Designing a minibinder against a nuclear transport factor 2 family protein

The target is a nuclear transport factor 2 family protein from Flavobacteriaceae.

Target sequence: MKLIVCSLLFFLSLNVFAQNRSTLEVYRHHEEALLNKNKAEIMKDYDENSIIVTPDGKVNKGLEEISKTFDYAFAEFFPENIEMHKLQEVIEEGIVFLVYKVSDGTTGKEVTPFAVDTFVIEDGKIKYQTIASQMPPEN

Starting binder sequence: SKYEKAFEEIKEELEELYDADSTEENVIKVMRLVNQFIILWLESDGDQEDFDEIIDLGIKALSK

Here is the predicted structure of the unmutated complex.
């Protein structure tokens, strides 16, 4: 009797520890997935309640719309070799503010001169994200 | 200046949203206001103190 009860409590404790990634774990996974252009891993950080507001002000809710957002970004904006330079990074419980720039790691050409991503991370997922970016100057 | 007027308006709206319920609609409004300010700040060569203040207000409103 006592041994069985202790085993059940132990299993419940392990289950609680395995349920959700921390804010930092989600953020680091998302960054790595993006830098590797690994859409399958990128999409694991979202669910049907997730919302991305893109630089054009469009609201993209749920996995289908978010997936299309990344398809478009990879086709039109991201270089093959992404080089990201963080200018400021604020990580609080459930919140990340990231100020950065992006260049083409092969050519050195600036792709995104200044951008800010805001993340609200809950329950091991990105719940809300906004992306503001400056367009590169014309040559 | 147009920049200073817009900055004060965004700051006031963020302060109001800090006091409001954290509904999905209100969270999106906070995030859009922060993005709007950042674009304005870049276009106007705003100072770092204004940037830091808006980010702090945004974090406070989102953390509620």
């Amino acid at each position: 009797m006592k041994l069985i009860v202790c085993s059940l409590l132990f299993f419940l404790s392990l289950n609680v520890f395995a349920q959700n990634r921390s804010t930092l774990e989600v953020y680091r996974h998302h960054e790595e997935a993006l830098l590797n252009k690994n859409k399958a891993e990128i999409m694991k950080d979202y669910d049907e309640n997730s919302i991305i507001v893109t630089p054009d002000g469009k609201v993209n809710k749920g996995l289908e719309e978010i997936s299309k957002t990344f398809d478009y970004a990879f086709a039109e904006f991201f270089p093959e070799n992404i080089e990201m330079h963080k200018l400021q990074e604020v990580i609080e419980e459930g919140i990340v503010f990231l100020v950065y720039k992006v260049s083409d790691g092969t050519t050195g050409k600036e792709v995104t001169p200044f951008a800010v991503d805001t993340f609200v991370i809950e329950d091991g997922k990105i719940k809300y994200q906004t992306i503001a970016s400056q367009m590169p100057p014309e040559n | 200046s147009k920049y200073e007027k817009a900055f004060e308006e965004i700051k006031e709206e963020l302060e109001e949203l800090y006091d409001a319920d954290s509904t999905e609609e209100n969270v999106i409004k906070v995030m859009r206001l922060v993005n709007q300010f950042i674009i304005l700040w870049l276009e106007s060569d705003g100072d770092q103190e204004d940037f830091d203040e808006i980010i702090d207000l945004g974090i406070k409103a989102l953390s509620k």

Nothing here is measured: every structure and every change in binding is a computed prediction.

The first mutant, Leu62 to Asp in the binder's third helix, is predicted to compromise affinity. Leu62 rests against the target's Ile95 and Val120, whereas with Asp the binder cannot be reliably placed. A charged carboxylate probably suits this greasy patch poorly. The starting design remains the baseline, the best design so far.

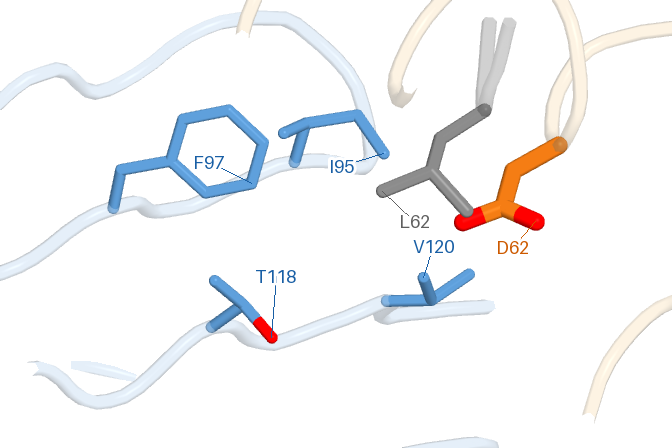
Leu62 to Asp near the target's Ile95 and Val120, with the old side chain gray, the new one orange and target residues blue. Throughout, dashed lines are the polar contacts of just the one model drawn; the text follows the consensus of the predictions, so the two can differ.

When you put Asn35 to Phe and Asp52 to Ala into the binder, predicted affinity falls. Asn35, in the second helix, hydrogen bonds to the target's Thr130 and touches Ala132, while Asp52 has no lasting contact. The mutant's position is uncertain. A bulky ring unable to form that bond is a plausible culprit, but the substitutions are not separated. Both are dropped.

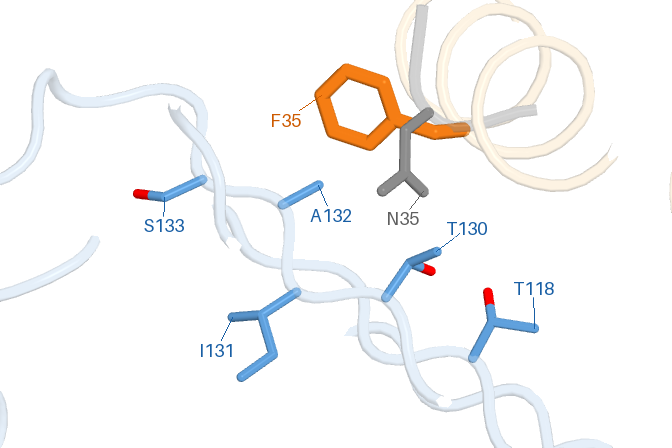
Asn35 to Phe near the target's Thr118, Thr130 and Ala132.

Here Ile39 to Thr, in the second helix, keeps predicted binding about steady. Ile39 only grazes the target's Ala132 and Thr makes no lasting contact, so little seems to be at stake. The baseline stays.

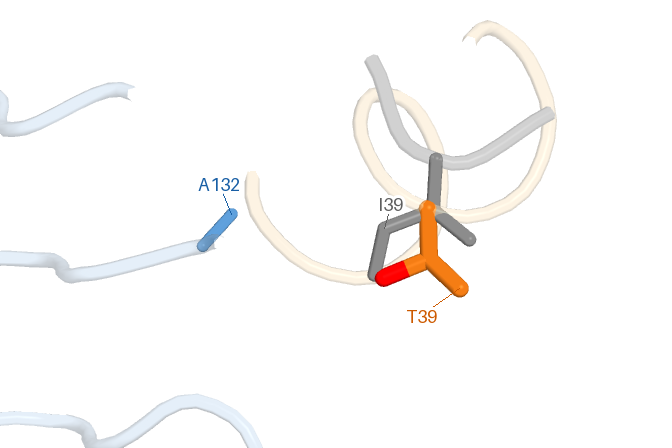
Ile39 to Thr beside the target's Ala132.

As far as modelled binding goes, Asp47 to Pro is beneficial. Neither side chain at this loop position holds a contact with the target, although the binder's Glu43 now reaches the target's Phe114. Proline restricts the backbone and may steady the loop, but the contacts do not establish a cause. Pro47 joins the baseline.

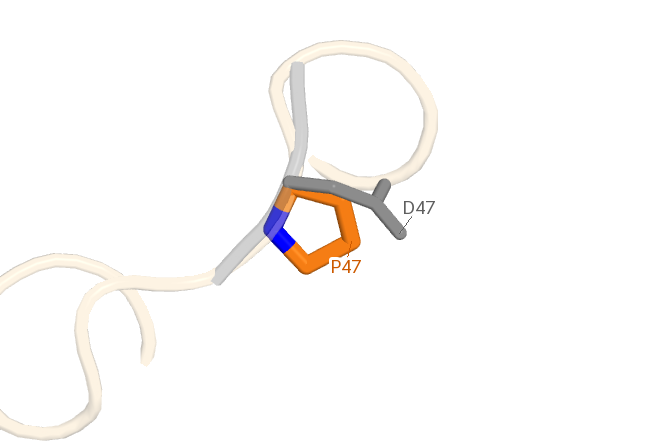
Asp47 to Pro, with the old binder laid onto the new pose and no target residue close enough to draw.

Met31 to Leu with Ile55 to Val yields a binder expected to grip far more firmly than the baseline. In the second helix, Leu31 keeps methionine's contacts with the target's Thr118, Val120, Tyr128 and Thr130, losing Gln129. In the third, Val55 keeps the target's Phe97 and adds Val90. The binder's Phe51 gains the target's Val99 and its Ser63 hydrogen bonds to Glu93, though Glu43 leaves Phe114. These compact hydrophobic residues may seat the helices better on the target's strands. Neither earns the credit alone, and both are kept.

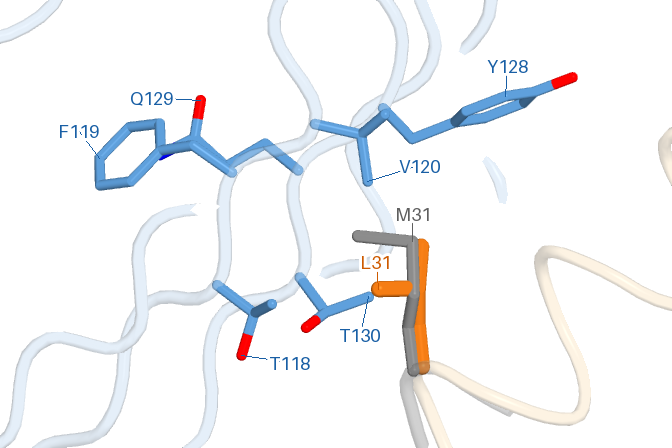
Met31 to Leu among the target's Thr118, Val120, Tyr128 and Thr130.

Ile39 to Phe leaves the predicted hold about as it was. In this baseline Ile39 touches the target's Val116, Ala132 and Ser133, while the ring lies against Ser133 and Gln134. The position appears tolerant of different sizes, and Ile39 stays.

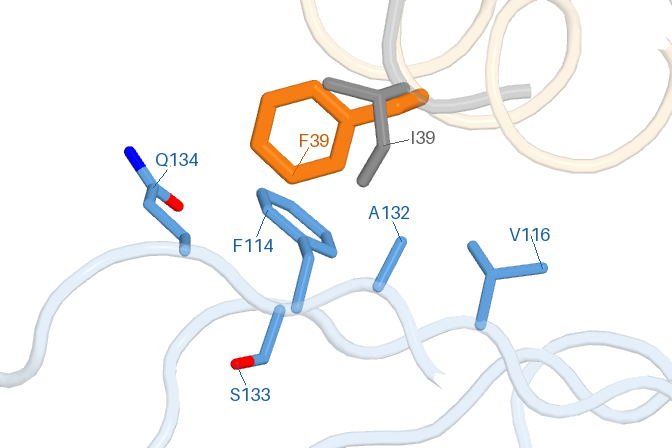
Ile39 to Phe near the target's Val116, Ala132, Ser133 and Gln134.

The mutant pairing Ile39 to Glu with Phe51 to Tyr is predicted to compromise affinity severely. Glu39 retains only the target's Ala132. Phe51, in the third helix, sits against the target's Gln88 and Val99, but Tyr merely brushes these, Phe97 and Val116. The binder's Leu31 and Asn35 both lose the target's Thr118, and the Ser63 bond breaks. The new charge, the added hydroxyl or both may disturb a largely nonpolar fit. Neither is kept.

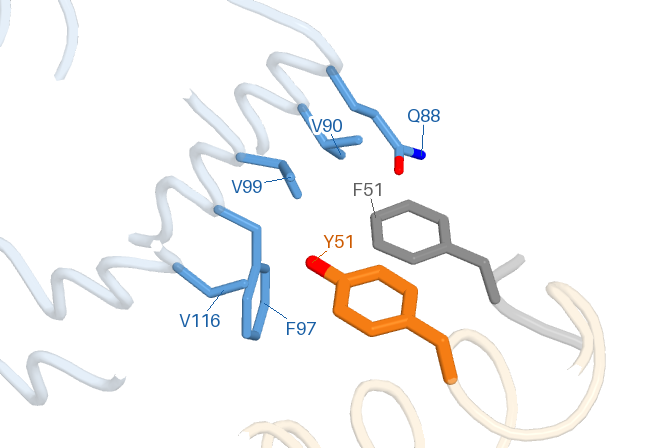
Phe51 to Tyr near the target's Gln88, Val90, Phe97 and Val99.

When you put Val27 to Lys and Val34 to Ala into the second helix, predicted affinity falls sharply. Position 27 still touches the target's Tyr128 and position 34 its Phe97, while the binder's Ser63 loses its bond to Glu93. The contacts explain little, though a charge at one site or a smaller side chain at the other could cover these rings less well. The baseline stands.

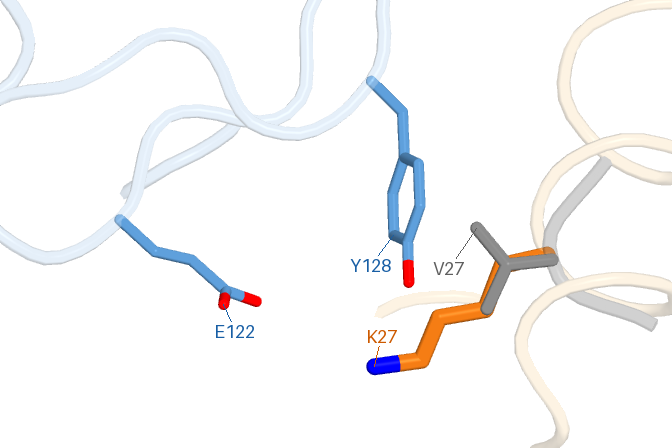
Val27 to Lys near the target's Glu122 and Tyr128.

Here Phe51 to Tyr together with Leu62 to Arg greatly lowers predicted binding. The original residues meet the target's Gln88 and Val99, and Ile95 and Val120, respectively; the mutant has no dependable placement. Arg62 may share Asp62's difficulty as a charge on a hydrophobic patch, but Tyr51 clouds that reading. Both are discarded.

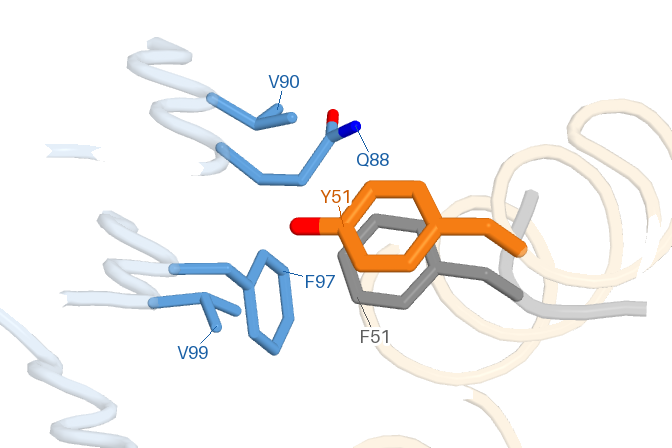
Phe51 to Tyr near the target's Gln88, Val90, Phe97 and Val99.

As far as computed binding goes, Val55 to Leu is strongly detrimental. Valine touches the target's Val90 and Phe97, leucine only Phe97, and the binder's Ser63 again loses its bond. Isoleucine also lacked the Val90 contact, suggesting that the shorter side chain fits this space best. Val55 stays.

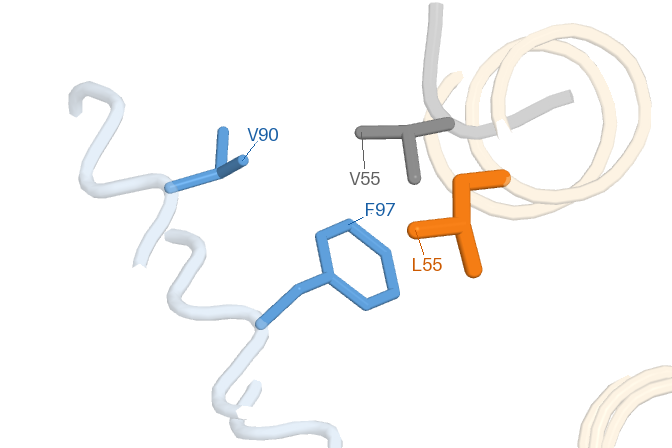
Val55 to Leu beside the target's Val90 and Phe97.

Leu31 to Glu with Glu43 to Leu yields a binder predicted to grip less firmly. Glu31 hydrogen bonds to the side chain and backbone of the target's Thr130 and retains Thr118 and Tyr128, but loses Val120. At position 43, in the second helix, a glancing touch on the target's Gln134 becomes a contact with Phe114. The binder's Asn35 loses its bond to Thr130, and Ser63 its bond to Glu93. The new bonds may not repay the cost of burying a charge, although Leu43 could contribute too. Neither is retained.

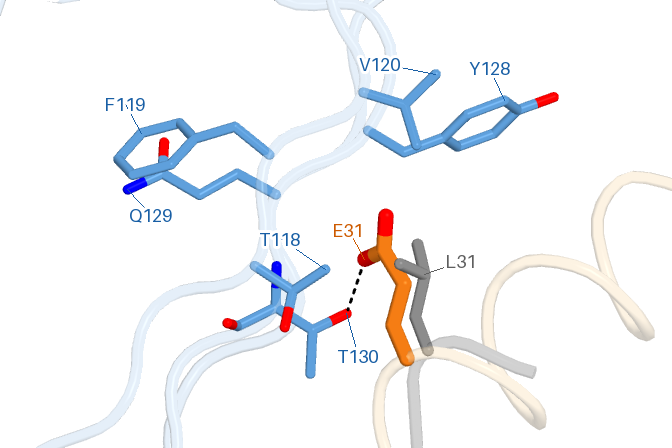
Leu31 to Glu among the target's Thr118, Val120, Tyr128 and Thr130.

Ile28 to Val, in the second helix, leaves the modelled hold much looser. The side chain trades the target's Ile51 for Val53. The binder's Glu24 also loses Tyr128, Leu31 loses Val120 and Ser63 loses Glu93. Removing one carbon apparently shifts the fit well beyond this site, so Ile28 stays.

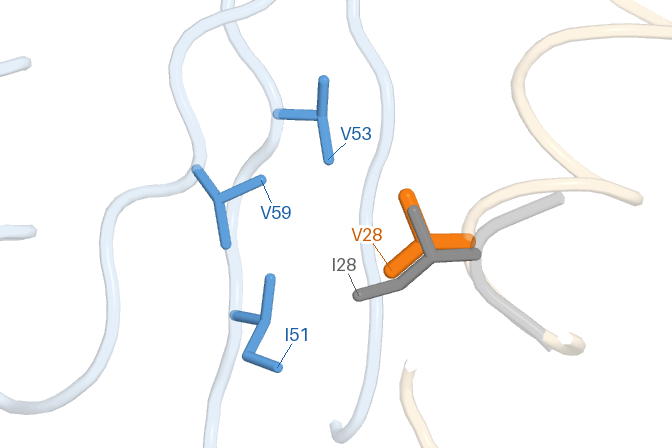
Ile28 to Val near the target's Ile51, Val53 and Val59.

The Phe51 to Leu mutant is expected to compromise affinity heavily. The ring lies against the target's Gln88 and Val99, and without it the binder's location becomes uncertain. Since leucine is also hydrophobic, the ring's size and flat shape probably matter. The baseline is unchanged.

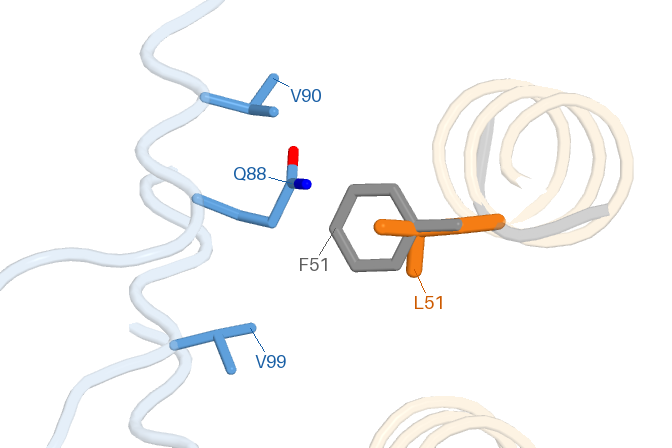
Phe51 to Leu near the target's Gln88, Val90 and Val99, with the mutant laid onto the earlier design's pose.

When you put Asn35 to Ser into the binder, predicted affinity rises greatly. Asn35 touches the target's Val116 and Ala132 and hydrogen bonds to Thr118 and Thr130; serine keeps only the Thr130 bond. Contacts alone therefore do not explain the gain. The site may be cramped, favoring a small polar residue, which would also fit the earlier result with Phe. Ser35 enters the baseline.

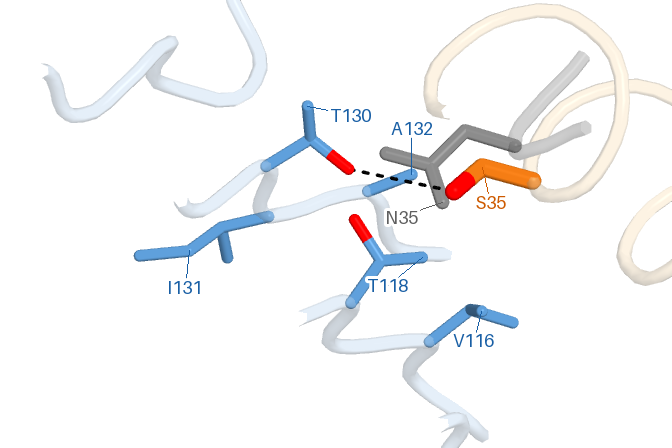
Asn35 to Ser near the target's Val116, Thr118, Thr130 and Ala132.

Here Ile38 to Tyr, in the second helix, sharply lowers predicted binding. Isoleucine contacts the target's Val99 and Val116, while tyrosine exchanges Val99 for Phe97. The binder's Arg32 gains a hydrogen bond to the backbone of the target's Gly57, but Leu31 loses Thr118. The large ring may push the helix out of place. Ile38 is retained.

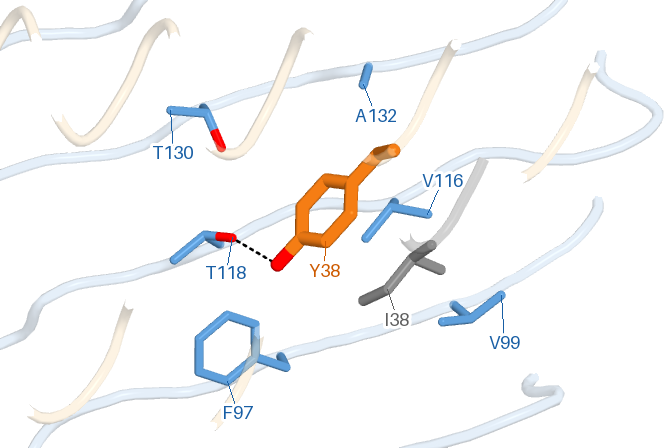
Ile38 to Tyr near the target's Phe97, Val99 and Val116.

As far as predicted binding goes, Leu31 to Ser is highly detrimental. Serine keeps the target's Thr118 and Thr130 but loses Val120 and Tyr128. The binder's Ser35 picks up Val116 and its Ile39 picks up Ala115, apparently too little to replace leucine's hydrophobic reach. The substitution is dropped.

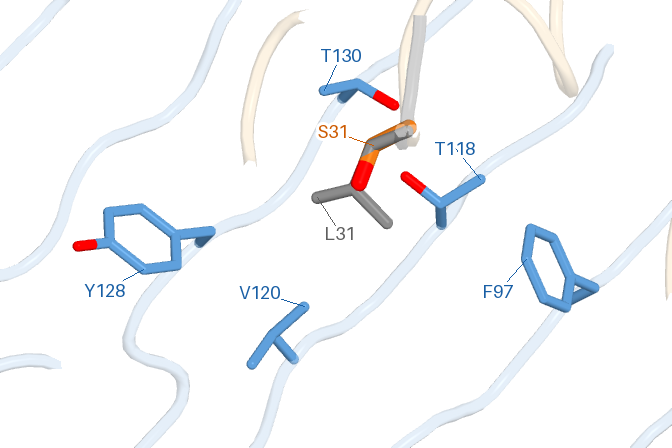
Leu31 to Ser among the target's Thr118, Val120, Tyr128 and Thr130.

The best design overall carries Met31 to Leu, Asn35 to Ser, Asp47 to Pro and Ile55 to Val. Its interface is modelled with confidence, and it is predicted to bind far better than the start.

Final binder sequence: SKYEKAFEEIKEELEELYDADSTEENVIKVLRLVSQFIILWLESDGPQEDFDEIVDLGIKALSK

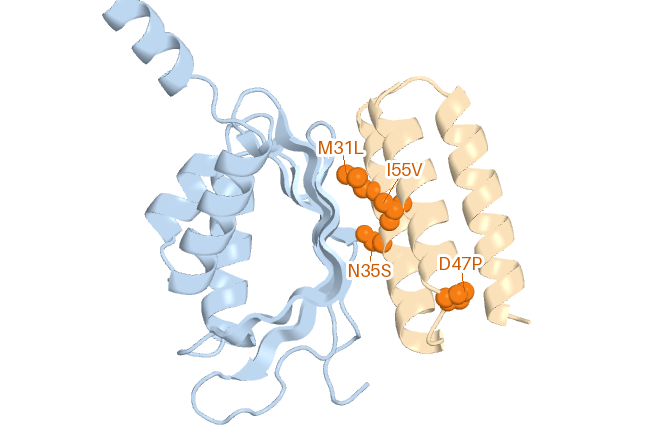
The whole final complex, with the target pale blue, the binder pale orange and side chains that differ from the start as orange spheres.

The predictions favor two helices laying closely fitted hydrophobic side chains across the target's strands. In the binder's second helix, they favor Ile28 against the target's Ile51, Leu31 against Val120 and Tyr128, and Ile38 against Val99 and Val116. In the third, they favor Phe51 over the target's Gln88, Val90 and Val99, Val55 against Val90 and Phe97, and Leu62 against Ile95. The binder's Val27 and Val34, changed only together, also seem worth keeping.

Among polar contacts, the predictions favor a small serine at binder position 35, bonded to the target's Thr130. The best design also has a salt bridge from its Glu24 to the target's Lys61 and a hydrogen bond from its Ser63 to Glu93, a bond missing from many poorer mutants. Proline is favored in the loop at 47, and position 39 tolerates Thr or Phe.

The predictions argue against charged or small polar residues at binder positions 31 and 62, bulk at 38 and 55 and probably 35, and smaller side chains at 28 and 51. Tyrosine at 51 is suspect, though never tested alone. On this surface, fit appears to matter more than additional hydrogen bonds.